# Nanobody edits against a Mesorhizobium DUF982 protein

The surface this nanobody covers is a hydrophobic stretch of helix and the loop that follows it, with several acidic side chains around the edge. It belongs to a DUF982 domain-containing protein from an unclassified Mesorhizobium. Nothing here has been made or assayed, so all structures and binding effects are predictions.

Target sequence: MTRSFPTVTVETVAEVYVLSRGKARFLSIGQAICALRKLMPACKATDHELEEILAAACVIHGVPVAFDAKTADGAWLHS

Starting nanobody (VHH): DVQLVESGGGSVQAGGSLRLSCAASGRNFIILATAWFRQAPGKEREFVVAIRLSDGSTSYADSVKGRFTISVDNAKDTVYLQMNSLKPEDTAVYYCAAAVKRRGSDGYYLYWGLGTQVTVSS

Numbering runs sequentially along each chain and follows no antibody scheme. At the start, the binder's Leu32, Ala33 and Ala35 in CDR1 and Ala99, Tyr108 and Leu110 in CDR3 gather around the target's Val59 and Ile60. Binder framework residues, including Phe37, Phe47 and Trp112, cover the target loop from Pro64 to Phe67.

Each variant is built on and compared with the reference, meaning the best design so far.

## Y108F

Y108F, in CDR3, leaves predicted binding about the same, so the starting design remains the reference. The binder's Tyr108 hydrogen bonds to the target's Glu15 and rests against Ile60. Phenylalanine loses that bond but keeps Ile60 and adds the target's Glu11, Ile53, Ala56 and Ala57. The wider contact may make up for the missing hydroxyl.

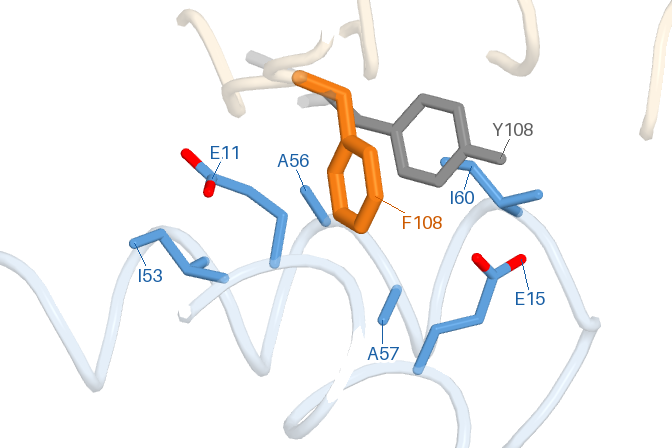
Y108F near the target's Glu11, Glu15, Ile53 and Ile60, with the old side chain gray, the new one orange and target residues blue. The close-ups each come from a single predicted structure, whose polar contacts are dashed; the text goes by what most predictions agree on, which may be fewer bonds.

## T34V/A99S

T34V/A99S underperforms in silico and is dropped. Binder position 34 only grazes the target's Val59 with either side chain. Ser99 keeps alanine's contacts with the target's Val59 and Ile60 and adds a hydrogen bond to the Ala56 backbone. The contacts show no obvious loss, and either edit could be responsible.

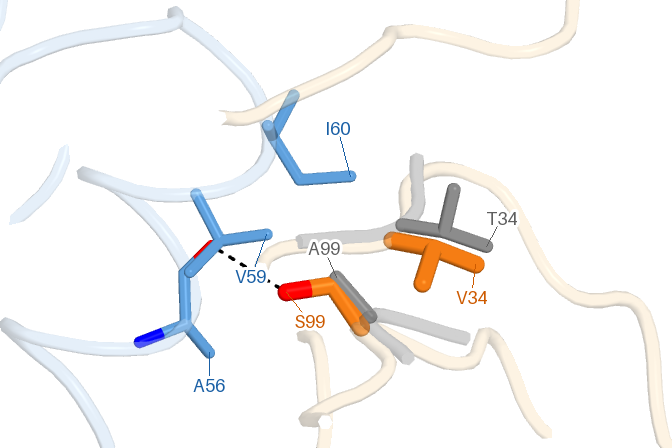
A99S and T34V beside the target's Ala56, Val59 and Ile60.

## A35W

With A35W, predicted binding is much weaker, and the edit is discarded. The binder's Ala35 sits directly against the target's Val59, whereas the tryptophan variant cannot be placed reliably on the target. There is probably no room for an indole where a methyl group fits.

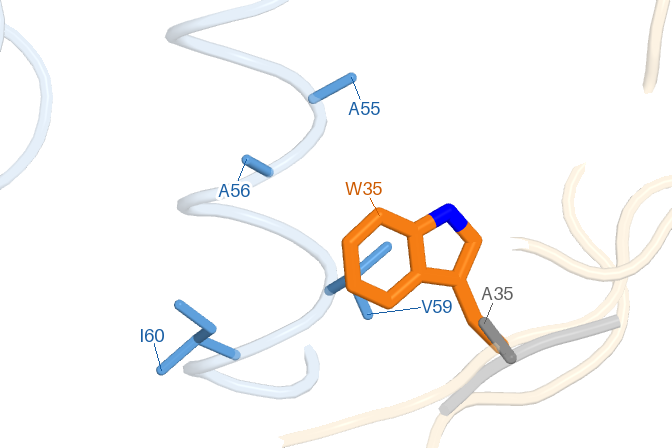
A35W laid onto the earlier design's pose, with the target's Ala55, Ala56, Val59 and Ile60.

## L32F/T34I

The CDR1 pair L32F/T34I underperforms by a wide margin in silico and is not kept. Phe32 meets the target's Ile60 as leucine does, and Ile34 stays at the fringe of Val59. The binder's Arg45 loses the target's His78, but that hardly explains so large a drop.

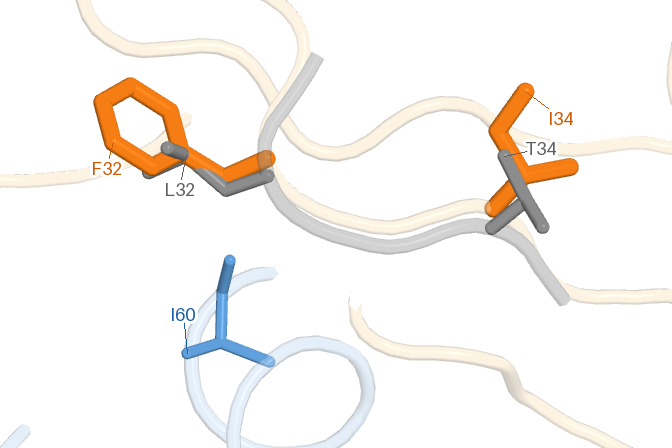
L32F and T34I with the target's Ile60.

## R52N/Y108R

R52N/Y108R outperforms the starting design in silico and becomes the reference. In CDR2, the binder's Arg52 only brushes the target's Ile60 and His61, while the shorter Asn52 hydrogen bonds to the Ile60 backbone. Arg108 gives up tyrosine's bond to the target's Glu15 but stays against Ile60.

Nearby, the binder's Ala99 gains the target's Ala56, and the backbone of its Leu110 bonds to the target's Glu52 as contact with Val59 is lost. The new hydrogen bonds and a positive charge near target glutamates could both help, though neither edit is tested alone.

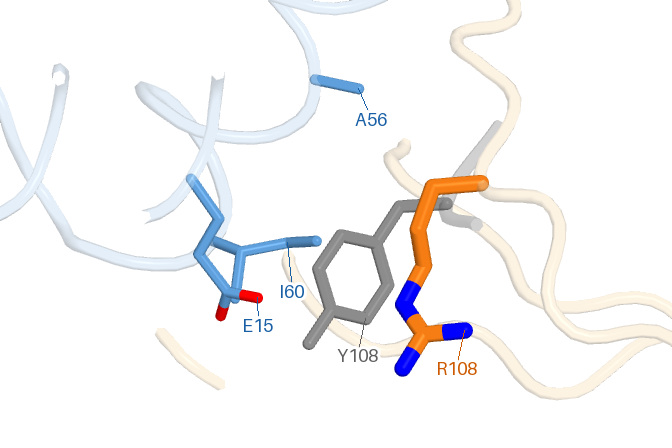
Y108R near the target's Glu15, Ala56 and Ile60.

## G107P/Y109K

G107P/Y109K makes predicted binding stronger, and both edits are carried forward. The binder's Gly107 has no stable contact, but proline lies against the target's Ile60 and may stiffen CDR3. Tyr109 only skims the target's Glu52 and Ala56, whereas lysine settles against the acidic Glu52.

The binder's Arg108 also moves from the target's Ile60 to Ile53 and forms a salt bridge with Glu11, while its Ala99 loses Ala56 and Val59. Together, the edits seem to present the loop's positive charges better.

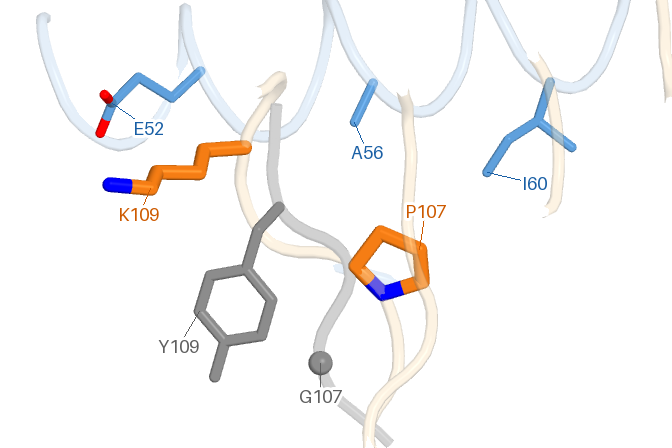
Y109K and G107P with the target's Glu52, Ala56 and Ile60.

## P107D/R108Y

For P107D/R108Y, predicted binding is weaker, so the reference stands. Asp107 replaces proline's contact on the target's Ile60 with a negative charge close to Glu11. Tyr108 touches the target's Ala56 and Ile60 but cannot keep the Glu11 salt bridge. The binder's Lys109 also leaves the target's Glu52, although Trp112 gains a hydrogen bond there. Trading attraction for repulsion is a plausible cause.

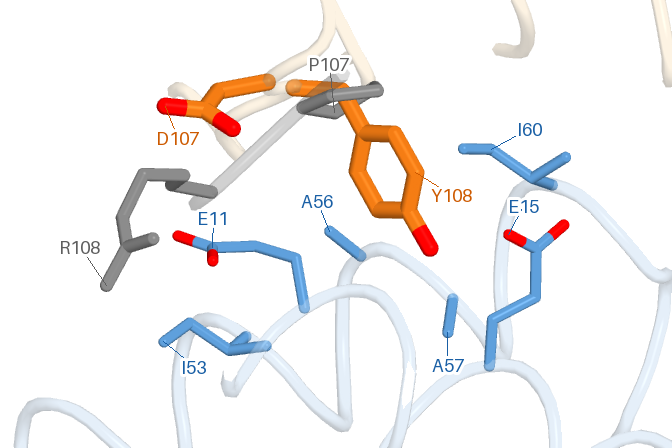
R108Y and P107D near the target's Glu11, Ile53, Ala56 and Ile60, with the old binder laid onto the new pose.

## S59G

S59G performs on a par with the reference in silico and is not adopted. The binder's Ser59, in CDR2, hydrogen bonds to the backbone of the target's Gly62, which glycine merely grazes. Meanwhile the binder's Phe47 and Ala50 gain the target's Val63 and Val59, respectively. The serine bond appears dispensable, perhaps because those neighbors compensate.

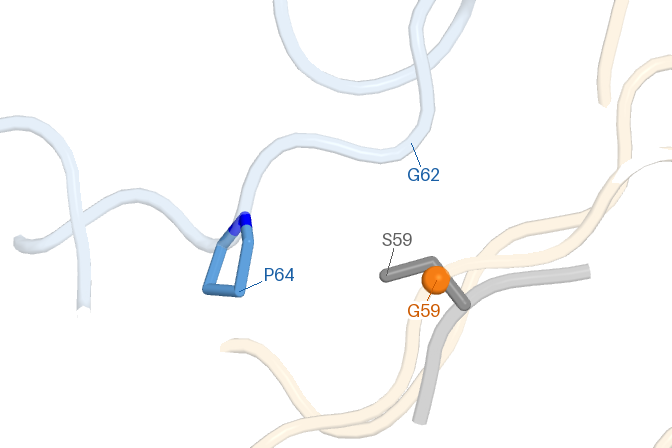
S59G beside the target's Gly62 and Pro64.

## A50M/S59Y

A50M/S59Y weakens predicted binding sharply and is set aside. Met50 presses against the target's Val59 and Gly62, which alanine scarcely reaches. Tyr59 exchanges the Gly62 hydrogen bond for contact with the target's Pro64. In CDR3, Pro107 shifts from the target's Ile60 to Glu11, Arg108 loses Ile53, and Lys109 loses Glu52. Extra bulk in CDR2 may disturb how the whole binder sits.

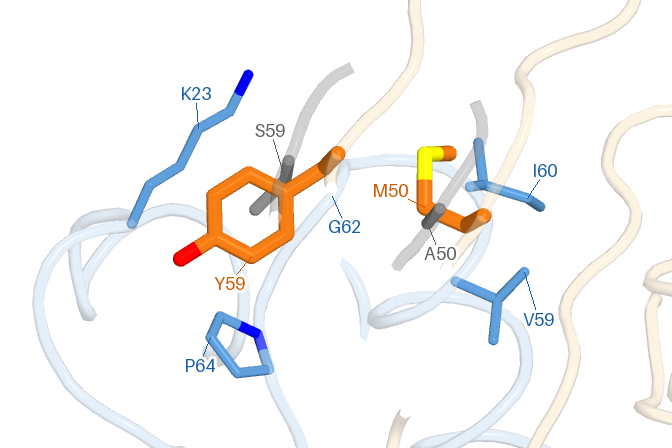
S59Y and A50M with the target's Val59, Ile60, Gly62 and Pro64.

## A33H/S59T

With A33H/S59T, predicted binding is essentially unchanged, and so is the reference. His33 keeps alanine's contact with the target's Ile60 but not Val59. Thr59 preserves the bond to the target's Gly62 and also reaches Pro64. The binder's Gln39 gains a hydrogen bond to the target's His78, while its Asn52, Arg108 and Lys109 lose Ile60, Ile53 and Glu52, respectively. Gains and losses may simply cancel.

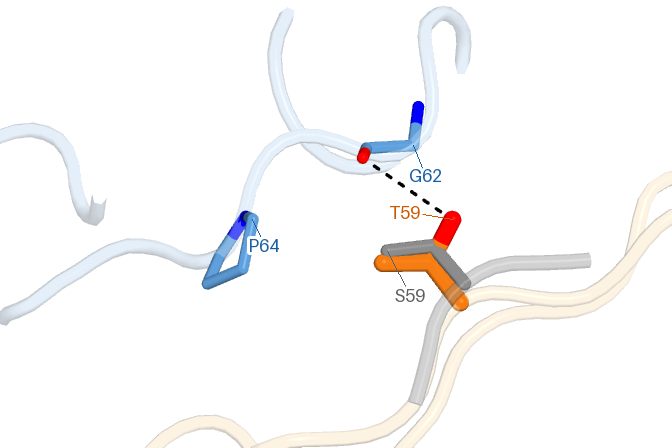
S59T next to the target's Gly62 and Pro64.

## A50H/D106E

A50H/D106E underperforms badly in silico and goes no further. His50 leans on the target's Gly62, and the binder's Ser59 loses its hold on that residue. Glu106 lacks aspartate's contact with the target's Glu11, and the binder's Pro107 again slides from Ile60 to Glu11. As with methionine, crowding at position 50 is a suspect, but both variants carry a second edit.

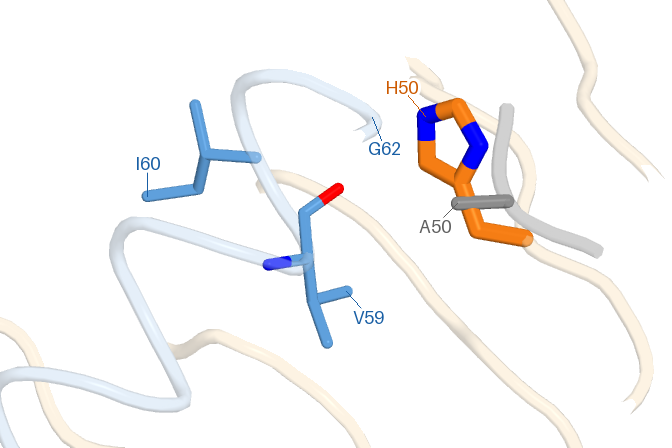
A50H near the target's Val59, Ile60 and Gly62.

## A99L/R108F

Under A99L/R108F, predicted binding is far weaker, and the reference is retained. The variant has no dependable placement, so new contacts cannot be read. Leucine may crowd the spot where the binder's Ala99 meets the target's Ile60. Phenylalanine at 108 is tolerated in the starting design, but here it removes a salt bridge to the target's Glu11.

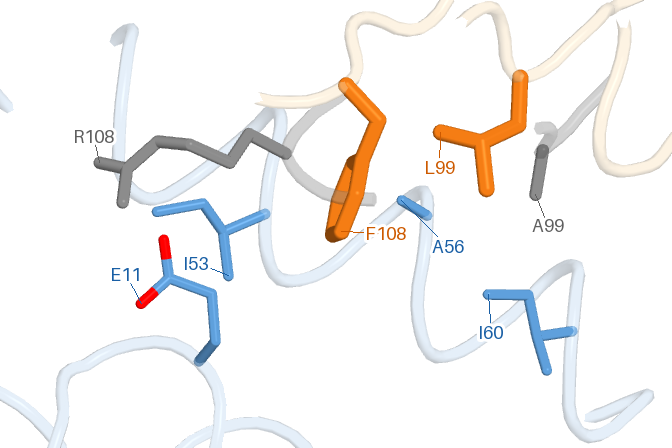
R108F and A99L with the target's Glu11, Ile53, Ala56 and Ile60.

## A99L/L110I

A99L/L110I also underperforms heavily in silico and is rejected, again with an uncertain binding position. In the reference, the binder's Leu110 lies across the target's Ala55, Ala56 and Val59, and isoleucine's earlier branch might fit that surface poorly. Leu99 is common to this variant and the previous one, which casts suspicion on it without isolating it.

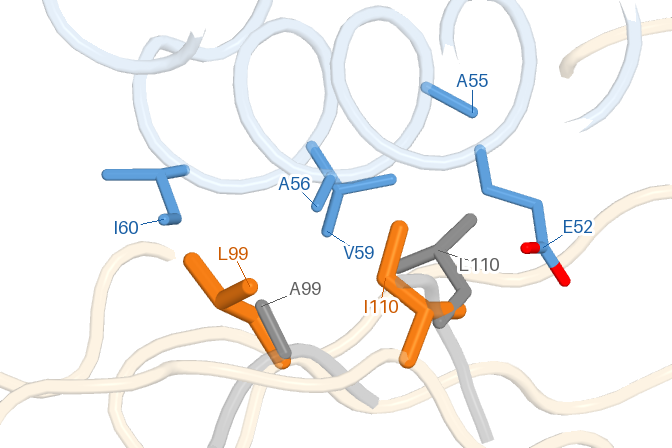
L110I and A99L laid onto the earlier design's pose, with the target's Glu52, Ala55, Ala56, Val59 and Ile60.

## A99I

A99I alone gives weaker predicted binding and is not taken up. Isoleucine extends alanine's contact from the target's Ile60 to Ala56 and Val59. However, the binder's Pro107 loses Ile60, and its Arg108 loses the salt bridge to the target's Glu11. The branched side chain seems to gain local contact at the expense of the rest of CDR3.

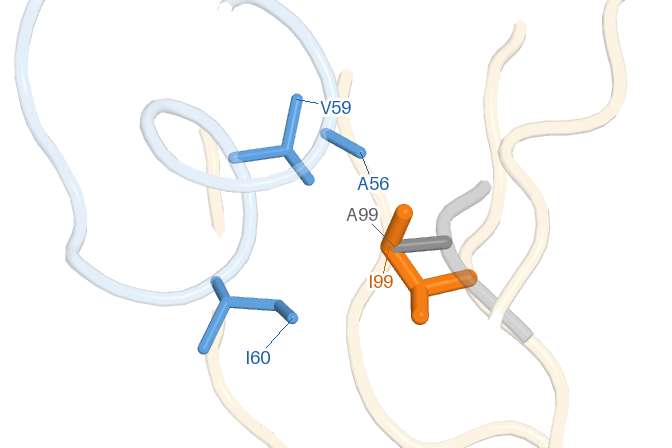
A99I against the target's Ala56, Val59 and Ile60.

## T34I/A35P

T34I/A35P leaves predicted binding much weaker, so neither edit stays. Ile34 loses threonine's faint contact with the target's Val59, while Pro35 still touches it. The binder's Ser59 loses its bond to the target's Gly62 and Arg108 leaves Ile53, although Glu44 gains a bond to the target's Asp68 backbone. Proline could distort the binder's strand here, but T34I appears in an earlier large drop too.

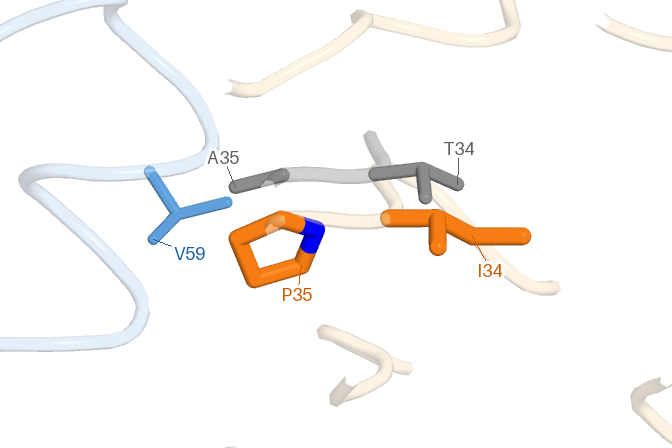
A35P and T34I beside the target's Val59.

## R108Q/K109Q

R108Q/K109Q strongly underperforms the reference in silico and is abandoned. The binder's Arg108 and Lys109 engage the target's Glu11 and Glu52, whereas the glutamines only brush the helix around Ala56. The binder shifts, and its Pro107 comes off the target's Ile60. Glutamine is long and polar but neutral, which suggests that charge matters for this pair.

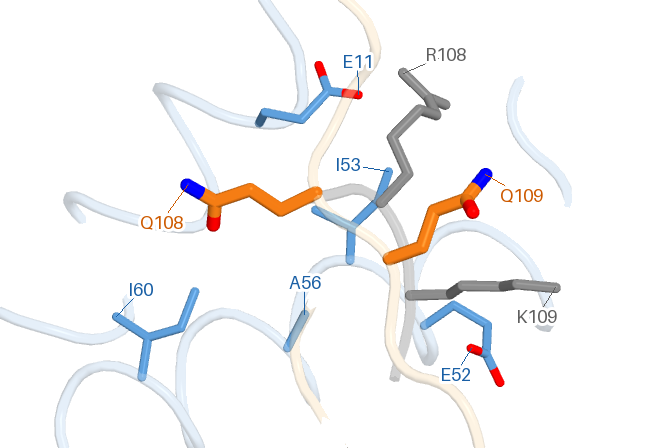
R108Q and K109Q with the target's Glu11, Glu52, Ile53, Ala56 and Ile60.

## A99K

A99K makes no real difference to predicted binding, and the reference keeps alanine. Lysine retains the target's Ile60 and adds Ala56, while the binder's Pro107 loses Ile60. Unlike with isoleucine, the Arg108 salt bridge survives. Size alone therefore seems not to be the issue at position 99, where a flexible, unbranched chain may find room.

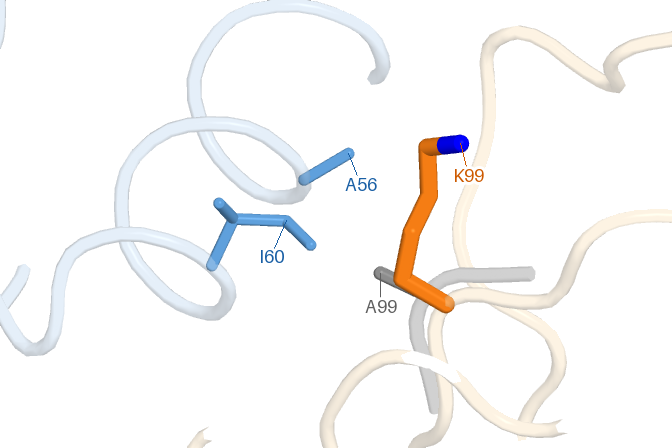
A99K near the target's Ala56 and Ile60.

## A33P/D106Y

Combining A33P/D106Y lowers predicted binding, and the pair is left behind. Pro33 keeps alanine's contacts with the target's Val59 and Ile60. Tyr106 spreads beyond the target's Glu11 to Thr12 and Glu15. The binder's Asn52 loses its bond to the Ile60 backbone, but A33H/S59T loses that bond at no net cost, so the cause remains unclear.

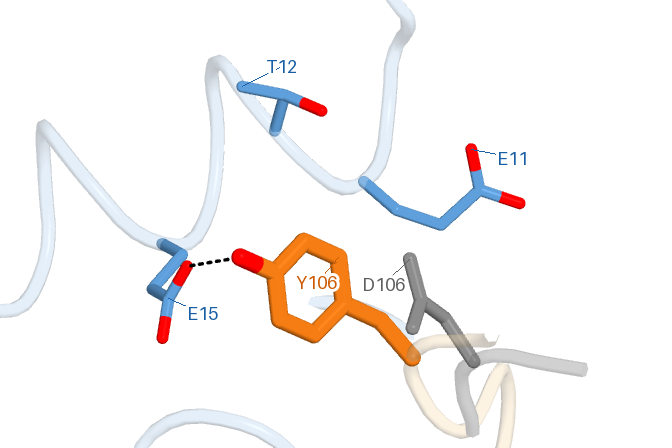
D106Y beside the target's Glu11, Thr12 and Glu15.

## L32Y

L32Y outperforms the reference in silico and takes its place. Tyrosine rests on the target's Ile60 just as leucine does, so the visible changes lie in CDR3. The binder's Ala99 regains the target's Ala56, and Pro107 moves from Ile60 to Glu11 and Ile53 as Arg108 leaves Ile53. The ring may help seat that loop. This result also hints that T34I, more than an aromatic ring at 32, is the trouble in L32F/T34I.

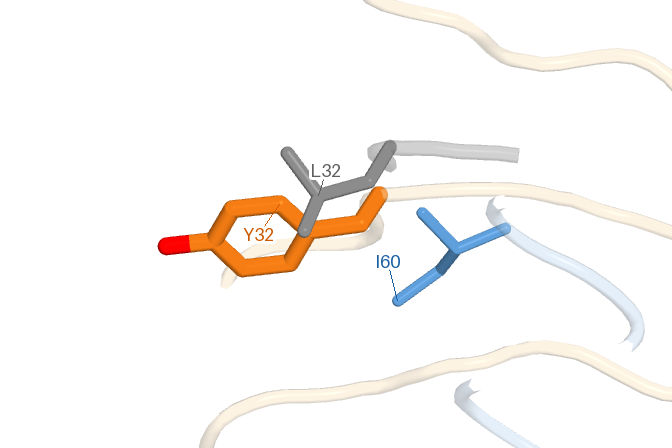
L32Y against the target's Ile60.

## The resulting design

The best design overall carries L32Y/R52N/G107P/Y108R/Y109K. Its predicted binding is far stronger than that of the starting nanobody, and its interface is modelled with confidence.

Final sequence: DVQLVESGGGSVQAGGSLRLSCAASGRNFIIYATAWFRQAPGKEREFVVAINLSDGSTSYADSVKGRFTISVDNAKDTVYLQMNSLKPEDTAVYYCAAAVKRRGSDPRKLYWGLGTQVTVSS

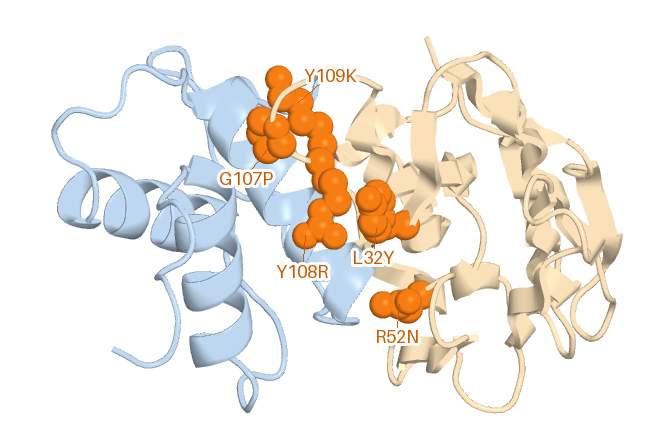
The whole final complex, with the target pale blue, the binder pale orange and the side chains that differ from the start as orange spheres.

## What this target wants from a binder

The predictions favor a close hydrophobic fit around the target's Ala56, Val59 and Ile60. The binder supplies it with small residues at 33, 35, 50 and 99, flanked by Tyr32 and Leu110, while Asn52 hydrogen bonds to the Ile60 backbone. Its framework aromatics Phe37, Phe47 and Trp112 cover the target's Pro64, Val65 and Phe67 and are never edited.

At the acidic edge, the predictions favor positive charge following Pro107. In the final model, the binder's Arg108 forms salt bridges with the target's Glu11 and Glu15, and its Lys109 pairs with the target's Glu52.

Binder position 59 tolerates glycine, serine or threonine. The predictions disfavor tryptophan at 35 and isoleucine at 99. On the less direct evidence of paired edits, they also argue against bulk at 50, leucine at 99, proline at 33 or 35, replacing Thr34, placing an acid at 107 and neutralizing 108 and 109.